Design review of a minibinder against a bacterial Sel1 repeat family protein

Target sequence: MSDHNEALKSALELERSGDWDAAHKIVQGIESPESYGIHAYLHRKEGDEANAQYWYRRAGNAMPTCSLETEWSELRARLASES

Starting binder sequence: GYSEEDQELFLAWIRAARRLLAERIRAGEASPEQRRLFEEAKRAKRRYRAEGLEGFSEGEREALFERVEAAMDERARAELQRKRAAFRRSLANR

Predicted starting complex, target first:
């Protein structure tokens, strides 16, 4: 749990800093609902709705209607509660 | 044929192109040309999924790179050029 949590925090920070590819590589290697949610977010940001929808479904989440900025904050907050 | 690295690097360029164009569209700052290129990049990803890298001739790839990169601001163009350069290096090293 803790190693995945830290890796997923890193993915979110990498994405915010502009390194989408590095964030994507991290989530590809982690099988968890949290990882799937971040993976979906990355494809939503890419503008790939079909791929985003696939990953939201795997995460057990609906397609968000909130801003990408709000979604990032919600994803990050979920990881903070997983220590 | 093409290696897995060639495939991955070409796809990385397509994904970056889509992301950068989508960012402009979401900000309400995309030109009509950038909106058209976003649709073209979407078609390129669909074609890649259906046919892989082999589905594109060298001329088609180079034309796509040139058109999209020319439409970007300096920072976005540089990112795409770095990814294109990595792709070209992968092709040359086979």
């Amino acid at each position: 749990m803790s190693d995945h949590n830290e890796a997923l925090k890193s993915a979110l920070e990498l994405e915010r800093s502009g390194d989408w590819d590095a964030a994507h590589k991290i989530v590809q290697g982690i099988e968890s609902p949290e990882s799937y949610g971040i993976h979906a977010y990355l494809h939503r940001k890419e503008g790939d709705e079909a791929n985003a929808q696939y990953w939201y479904r795997r995460a057990g989440n609906a397609m968000p209607t909130c801003s990408l900025e709000t979604e990032w904050s919600e994803l990050r907050a979920r990881l903070a509660s997983e220590s | 044929g093409y290696s897995e690295e060639d495939q991955e690097l070409f796809l990385a360029w397509i994904r970056a192109a889509r992301r950068l164009l989508a960012e402009r569209i979401r900000a309400g700052e995309a030109s009509p040309e950038q909106r058209r290129l976003f649709e073209e990049a979407k078609r390129a990803k669909r074609r890649y999924r259906a046919e892989g890298l082999e589905g594109f001739s060298e001329g088609e790839r180079e034309a796509l790179f040139e058109r999209v990169e020319a439409a970007m601001d300096e920072r976005a163009r540089a990112e795409l050029q770095r990814k294109r350069a990595a792709f070209r290096r992968s092709l040359a090293n086979r």

All structures and outcomes described here were computed, so each verdict reflects a prediction about the interface and none comes from a laboratory measurement.

The first mutant, R15I+R18M+K45F, was predicted to be severely damaging. In the starting design, Arg15 on the binder's first helix lay against the target's Trp20 and Glu46, while nearby Arg18 formed a salt bridge with the target's Asp48 and a hydrogen bond to its Gly47 backbone. Binder Lys45, on the second helix, paired with both acids. The mutant put hydrophobic groups in place of these positive charges and could not be placed reliably on the target. Leaving an acidic patch with so little complementary charge was a plausible cause, though no single change could be blamed.

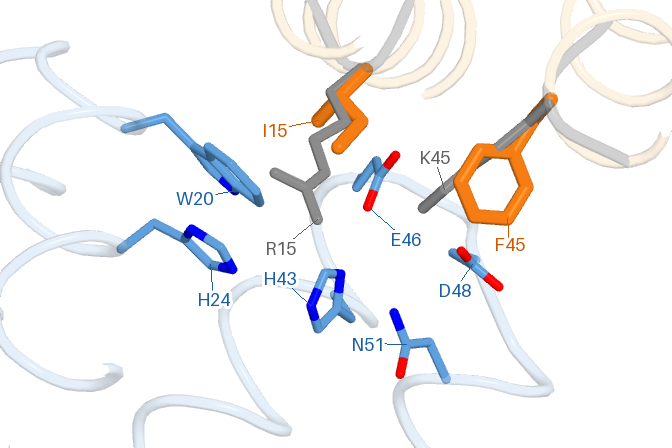
R15I and K45F laid onto the earlier design's pose near target Trp20, Glu46 and Asp48, with old side chains in gray, new ones in orange and target residues in blue. Dashes in these pictures mark polar contacts in a single prediction; the text goes by what most predictions agree on, which may be fewer bonds.

R18G+R19V was also predicted to be highly damaging. Binder Arg19 had rested on the target's Trp20 and Glu46, where a long, positive side chain suits both an aromatic ring and a carboxylate. Valine is much shorter, and glycine at 18 offers no side chain to Asp48. Both also favor a helix less than arginine does, so lost reach and a less stable first helix may each have contributed to the lack of a dependable pose.

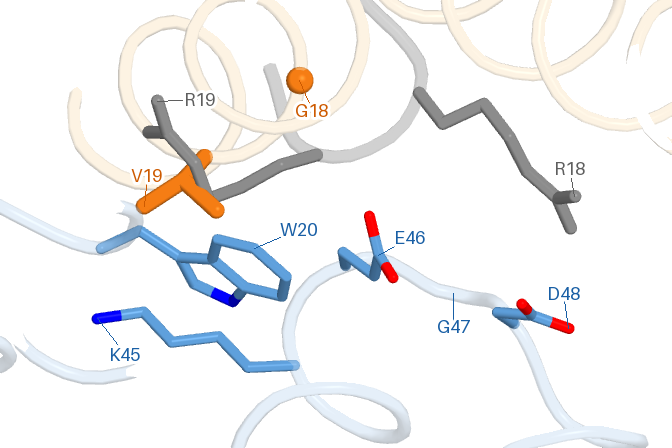
R18G and R19V beside target Trp20, Glu46, Gly47 and Asp48.

For R15Y+R19N+R49G, the predicted effect was strongly damaging. Both binder arginines that had covered the target's Trp20 and Glu46 were replaced, along with Arg49, which had only grazed the target's Asp48 and Asn51 from the second helix. Tyrosine can in principle stack on tryptophan, but none of the new residues carries a charge to match the acids, and no convincing complex emerged.

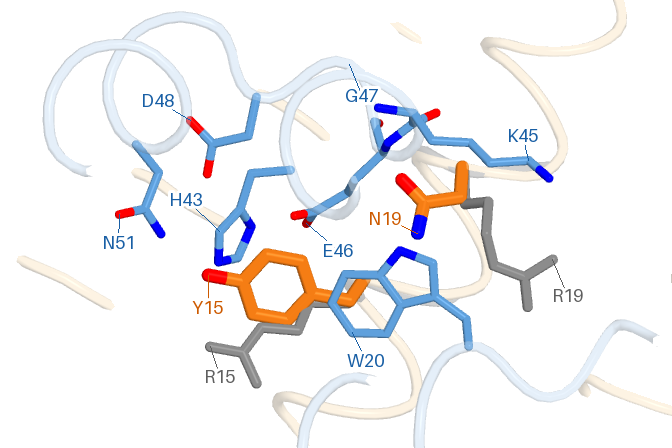
R15Y and R19N overlaid on the earlier pose, with target Trp20, Glu46 and Asp48.

A12K+R18V+A22Q was predicted to be very damaging, leaving the binder's position uncertain. Both alanines sat on its first helix at the fringe of the contact, Ala12 near the target's Asp21 and Ala22 near the target's Lys45, Glu46 and Gly47. Longer side chains there would have needed room, while the short, branched valine at 18 probably could not reach the Gly47–Asp48 loop as arginine had. These possibilities could not be separated.

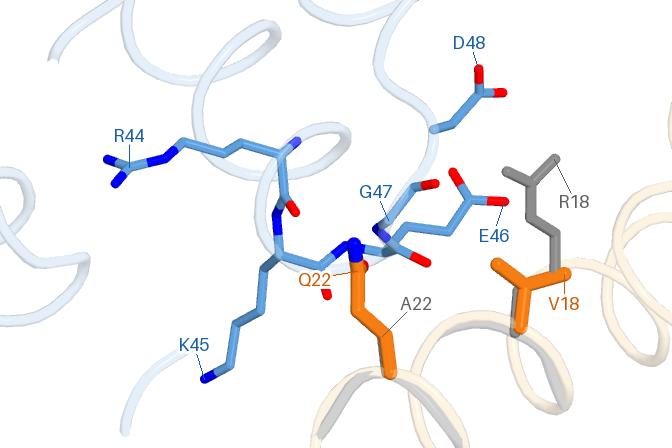
R18V and A22Q superimposed on the earlier pose next to target Lys45, Glu46, Gly47 and Asp48.

The mutant R18H+R19K was predicted to be heavily damaging. Lysine kept the charge at binder position 19 but lacked the flat guanidinium group that can lie against a ring such as the target's Trp20. Histidine at 18 was shorter and more rigid than the arginine that had reached the target's Gly47 and Asp48. With no trustworthy pose left, the result suggested that side-chain shape mattered here as well as charge.

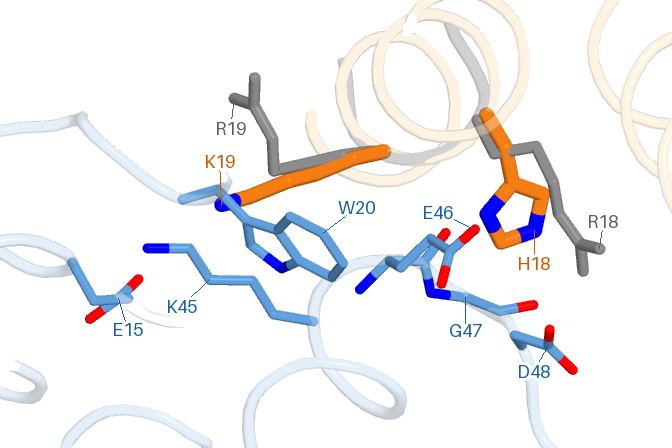
R18H and R19K set onto the earlier pose, facing target Trp20, Glu46, Gly47 and Asp48.

K45Y+K83N came out as severely damaging in the prediction, with no settled binding mode. Binder Lys45 had formed salt bridges with the target's Glu46 and Asp48, and Lys83, on the fourth helix, had formed one with the target's Asp21. Tyrosine and asparagine can donate hydrogen bonds but are neutral, so the likely cost was the loss of charge pairing at separate parts of the site.

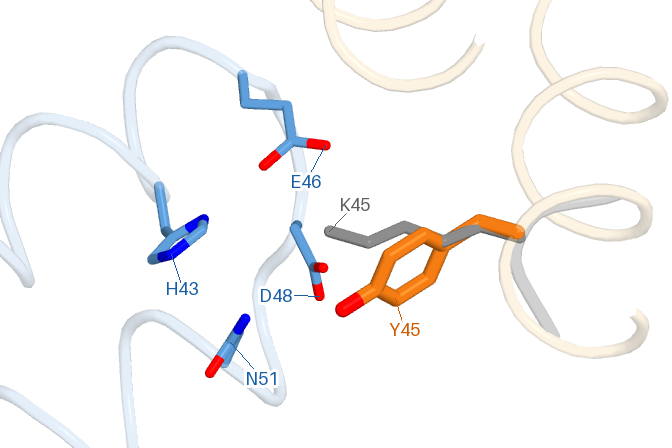
K45Y placed on the earlier pose among target His43, Glu46, Asp48 and Asn51.

E8Q+R26N was predicted to be deeply damaging. Binder Glu8 had made only glancing contact with the target's Lys25. Arg26, further along the first helix, had hydrogen-bonded to the backbone of the target's Lys45 and leaned against that residue and Leu68. Asparagine was probably too short to do both jobs, making it the likelier reason that the pose became unreliable, although the changes were not tested apart.

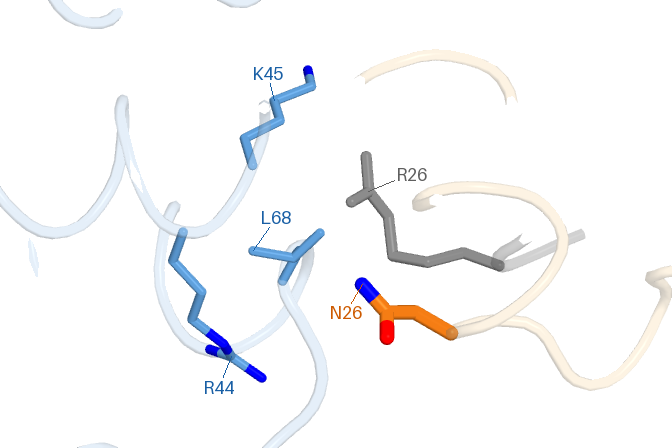
R26N near target Arg44, Lys45 and Leu68.

The prediction for R35I+K45Y was likewise very damaging. Arg35, on the binder's second helix, had no consistent contact with the target, whereas binder Lys45 again gave up the charge that had paired with the target's Glu46 and Asp48. No credible complex was found. Suspicion fell mainly on the tyrosine, though an effect of Ile35 on the binder's own fold remained possible.

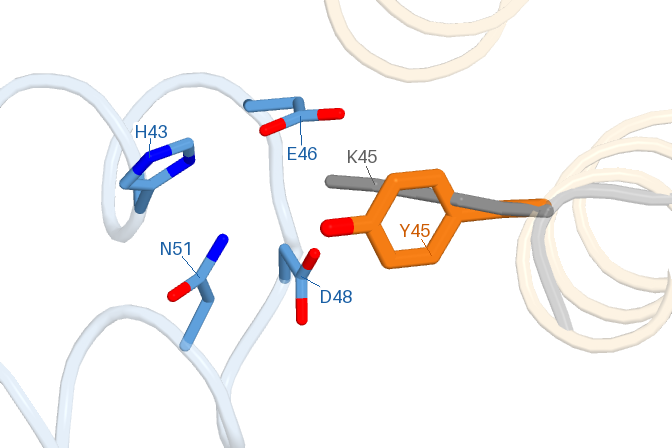
K45Y mapped onto the earlier pose, close to target Glu46 and Asp48.

R15E+K83R was predicted to be strongly damaging and gave no well-defined pose. Arginine at binder position 83 retained the charge that had paired with the target's Asp21. Glutamate at 15, however, reversed the charge of a residue that had lain on the target's Trp20 and Glu46. Repulsion from Glu46 was the more natural explanation, without clearing the change at 83.

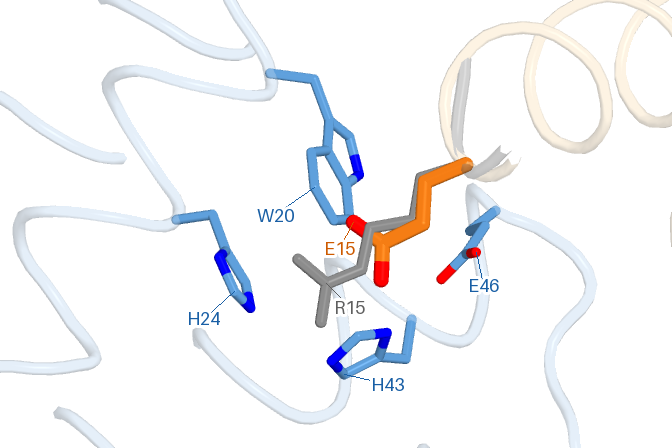
R15E shown on the earlier pose with target Trp20, His24, His43 and Glu46.

R18M+A71S+F87L was predicted to be advantageous, and it became the best design so far. Binder Met18 gave up arginine's salt bridge and backbone hydrogen bond and instead settled against the target's Glu46 and Asp48. Elsewhere, binder Phe38 came to rest on the target's Gly47, while Arg19 lost contact with Glu46 but stayed on Trp20. A flexible, unbranched methionine may have fitted this loop well and let the phenylalanine approach the exposed glycine. Positions 71 and 87, on the binder's third and fourth helices, had no lasting target contact before or after, but could still have shared in the gain. The mutant did show that a charge at 18 was dispensable, which pointed to R15I or K45F as the trouble in the first mutant.

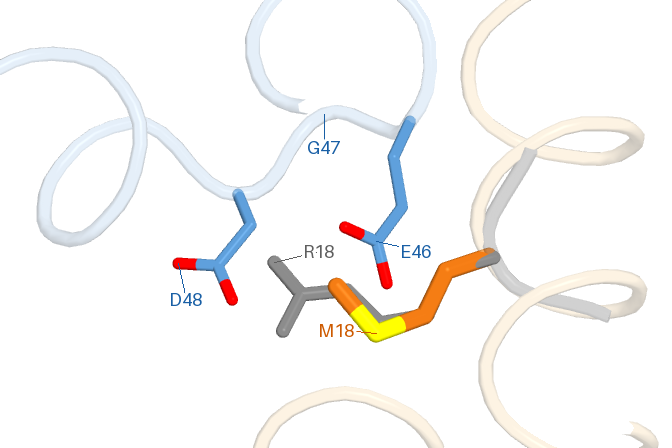
R18M against target Glu46, Gly47 and Asp48.

Added to that design, F56L+M72Q was predicted to be advantageous and was carried forward. Both positions lay in binder loops, and neither the old nor the new residues made steady contact with the target. The changes reduced hydrophobic bulk, which might have affected how the binder's helices sat together, but the contacts did not explain the gain.

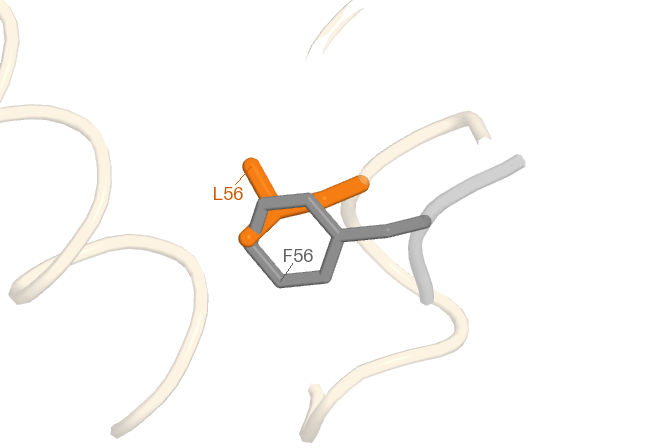
F56L, with no target residue near enough to be drawn.

The next mutant, L20H+A85E, was also predicted to be advantageous and took over as the best design so far. Binder positions 20 and 85, on the first and fourth helices, stayed clear of the target as they became more polar. Any benefit was presumably indirect, since no new contact accounted for it.

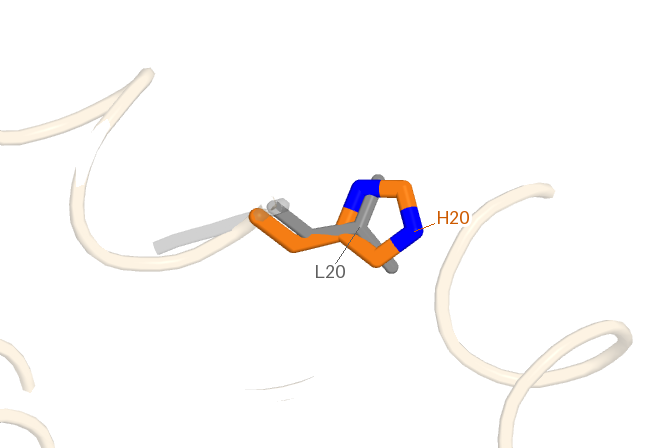
L20H, which has no target residue within drawing range.

Compared with this design, R15Y+M18F was predicted to be highly damaging. Binder Arg15 had still been lying on the target's Trp20 and Glu46, and Met18 on its Glu46 and Asp48. With rigid aromatic rings at both positions, the binder no longer docked convincingly. Tyrosine removed a charge beside Glu46, and phenylalanine may have been unable to follow the loop as methionine had.

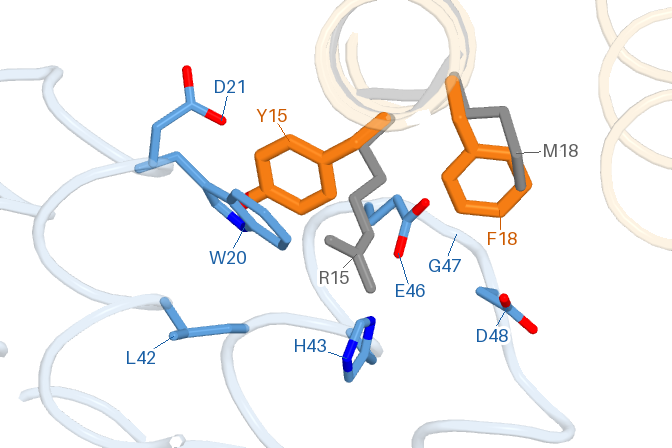
R15Y and M18F laid over the earlier pose, with target Trp20, Glu46, Gly47 and Asp48.

M18R+F38W+K45Y was predicted to be severely damaging, and its placement was unreliable. Arginine, replacing the methionine that touched the target's Glu46 and Asp48, had been workable in the starting design, so it seemed an unlikely sole cause. Tryptophan at binder position 38 may have been too large for the contact with the target's Gly47, and tyrosine once more removed the charge with which binder Lys45 had paired with both acids.

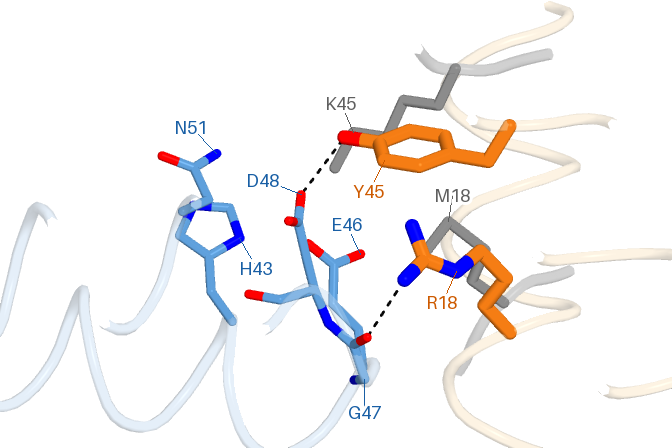
M18R and K45Y around target Glu46, Gly47, Asp48 and Asn51.

A strongly damaging effect was predicted for R19V+K45M. Valine shortened the binder side chain that had rested on the target's Trp20. Methionine at binder position 45 kept roughly the length of lysine but could not form its salt bridges to the target's Glu46 and Asp48. The absence of a clear pose fitted a need for charge at 45, for reach at 19, or for both.

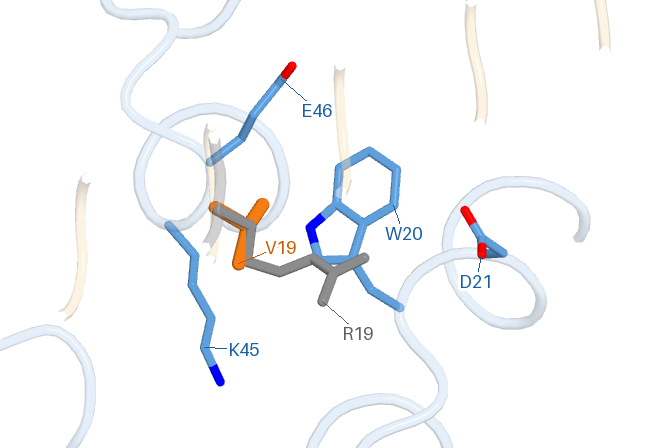
R19V overlaid on the earlier pose beside target Trp20, Asp21 and Glu46.

A22M+R26M was predicted to be damaging, though the complex kept a defined pose. Binder Met22 packed against the target's Glu46 and Gly47, which alanine had only brushed. Met26 preserved the contact with the target's Leu68 but lost arginine's backbone hydrogen bond and packing at the target's Lys45. The added packing at 22 apparently did not make up for the loss at 26, or carried a cost of its own, and the mutant was dropped.

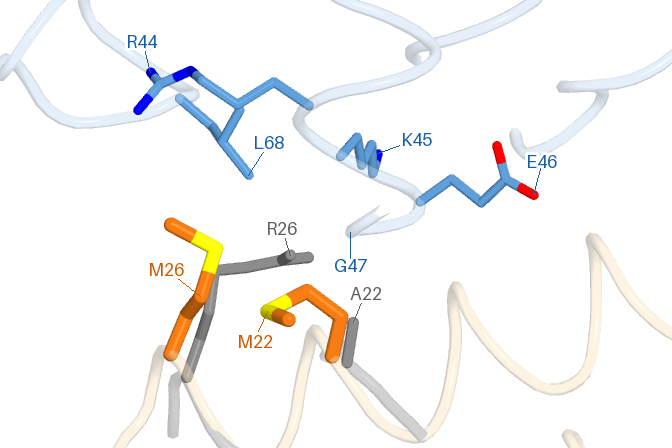
A22M and R26M alongside target Lys45, Glu46, Gly47 and Leu68.

E79K+K83Q was predicted to be damaging as well. On the binder's fourth helix, Glu79 had sat close to the like charge of the target's Asp21, while Lys83 had formed a salt bridge with it. Neither Lys79 nor Gln83 held a contact with the target, although binder Arg19 regained its contact with Glu46. Relieving the repulsion seemed not to compensate for losing the salt bridge, and a positive charge at 79 did not stand in for the one at 83.

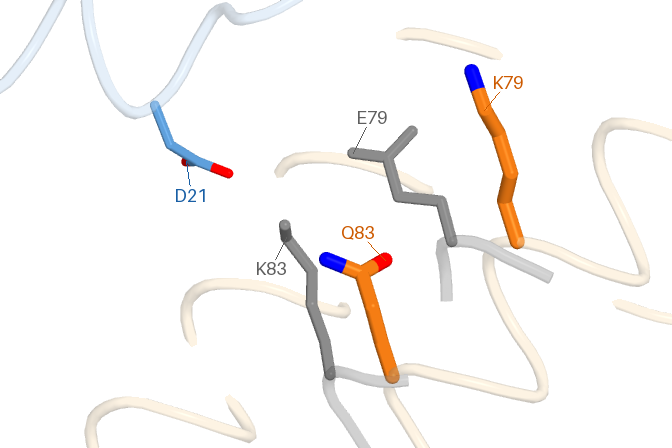
E79K and K83Q near target Asp21.

R15Q+R26V was predicted to be very damaging, with no dependable pose. Glutamine at binder position 15 remained polar but lacked the charge and length of the arginine that had lain on the target's Trp20 and Glu46. Valine at 26 could not donate a side-chain hydrogen bond to the target's Lys45 backbone and was probably too short to reach Leu68. Either loss may have been enough.

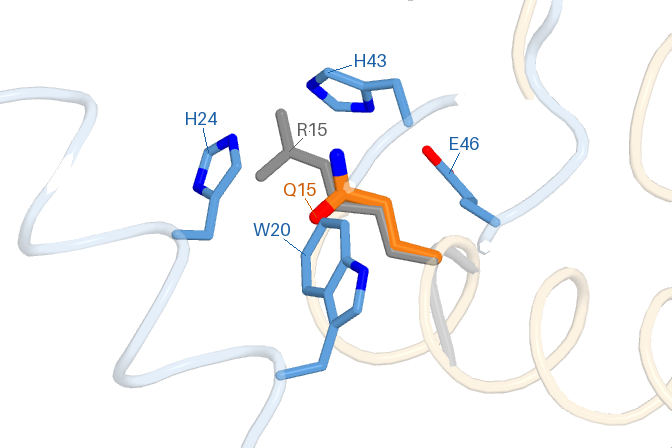
R15Q superimposed on the earlier pose with target Trp20, His24, His43 and Glu46.

The best design overall was the one reached with L20H+A85E, carrying R18M+L20H+F56L+A71S+M72Q+A85E+F87L relative to the start. It was predicted to be greatly advantageous over the starting design, and its interface was modelled with confidence. Of the changed residues, only Met18 contacted the target. Binder Arg49, at first only marginally involved, formed a salt bridge with the target's Asp48 in this model.

Final binder sequence: GYSEEDQELFLAWIRAAMRHLAERIRAGEASPEQRRLFEEAKRAKRRYRAEGLEGLSEGEREALFERVEASQDERARAELQRKREALRRSLANR

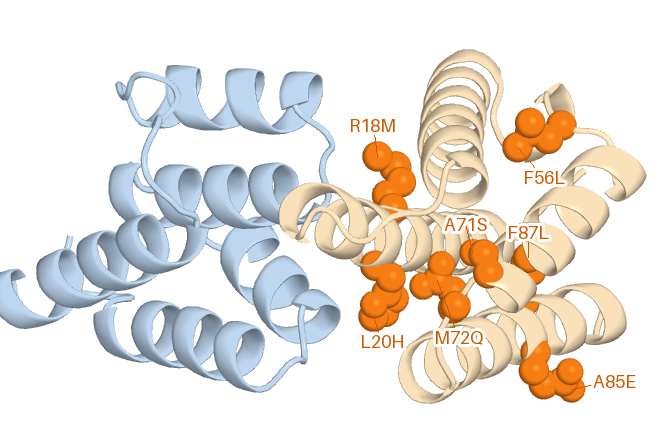
The whole final complex, with the target in pale blue, the binder in pale orange and the side chains that differ from the start as orange spheres.

For this target, the predictions favored long, positive side chains around the acidic residues and Trp20. On the binder, that meant Arg15 on the target's Trp20 and Glu46, Arg19 on Trp20, Lys45 pairing with Glu46 and Asp48, Arg49 with Asp48, and Lys83 with Asp21. They also favored Arg26, which could both hydrogen-bond to the target's Lys45 backbone and reach Leu68. At the target's Glu46–Asp48 stretch, the preferred design used a flexible methionine at binder position 18, with Phe38 against Gly47.

The predictions argued against replacing binder Arg15, Arg19, Arg26 or Lys45, since every mutant that did so fared worse, and against giving up the Lys83 salt bridge. Mutants with glycine, valine or a ring at 18 also did poorly. All changes were made in combination, so these preferences for individual positions remained inferences. The like-charge approach of binder Glu79 to the target's Asp21 persisted, and its removal was never tested with Lys83 intact.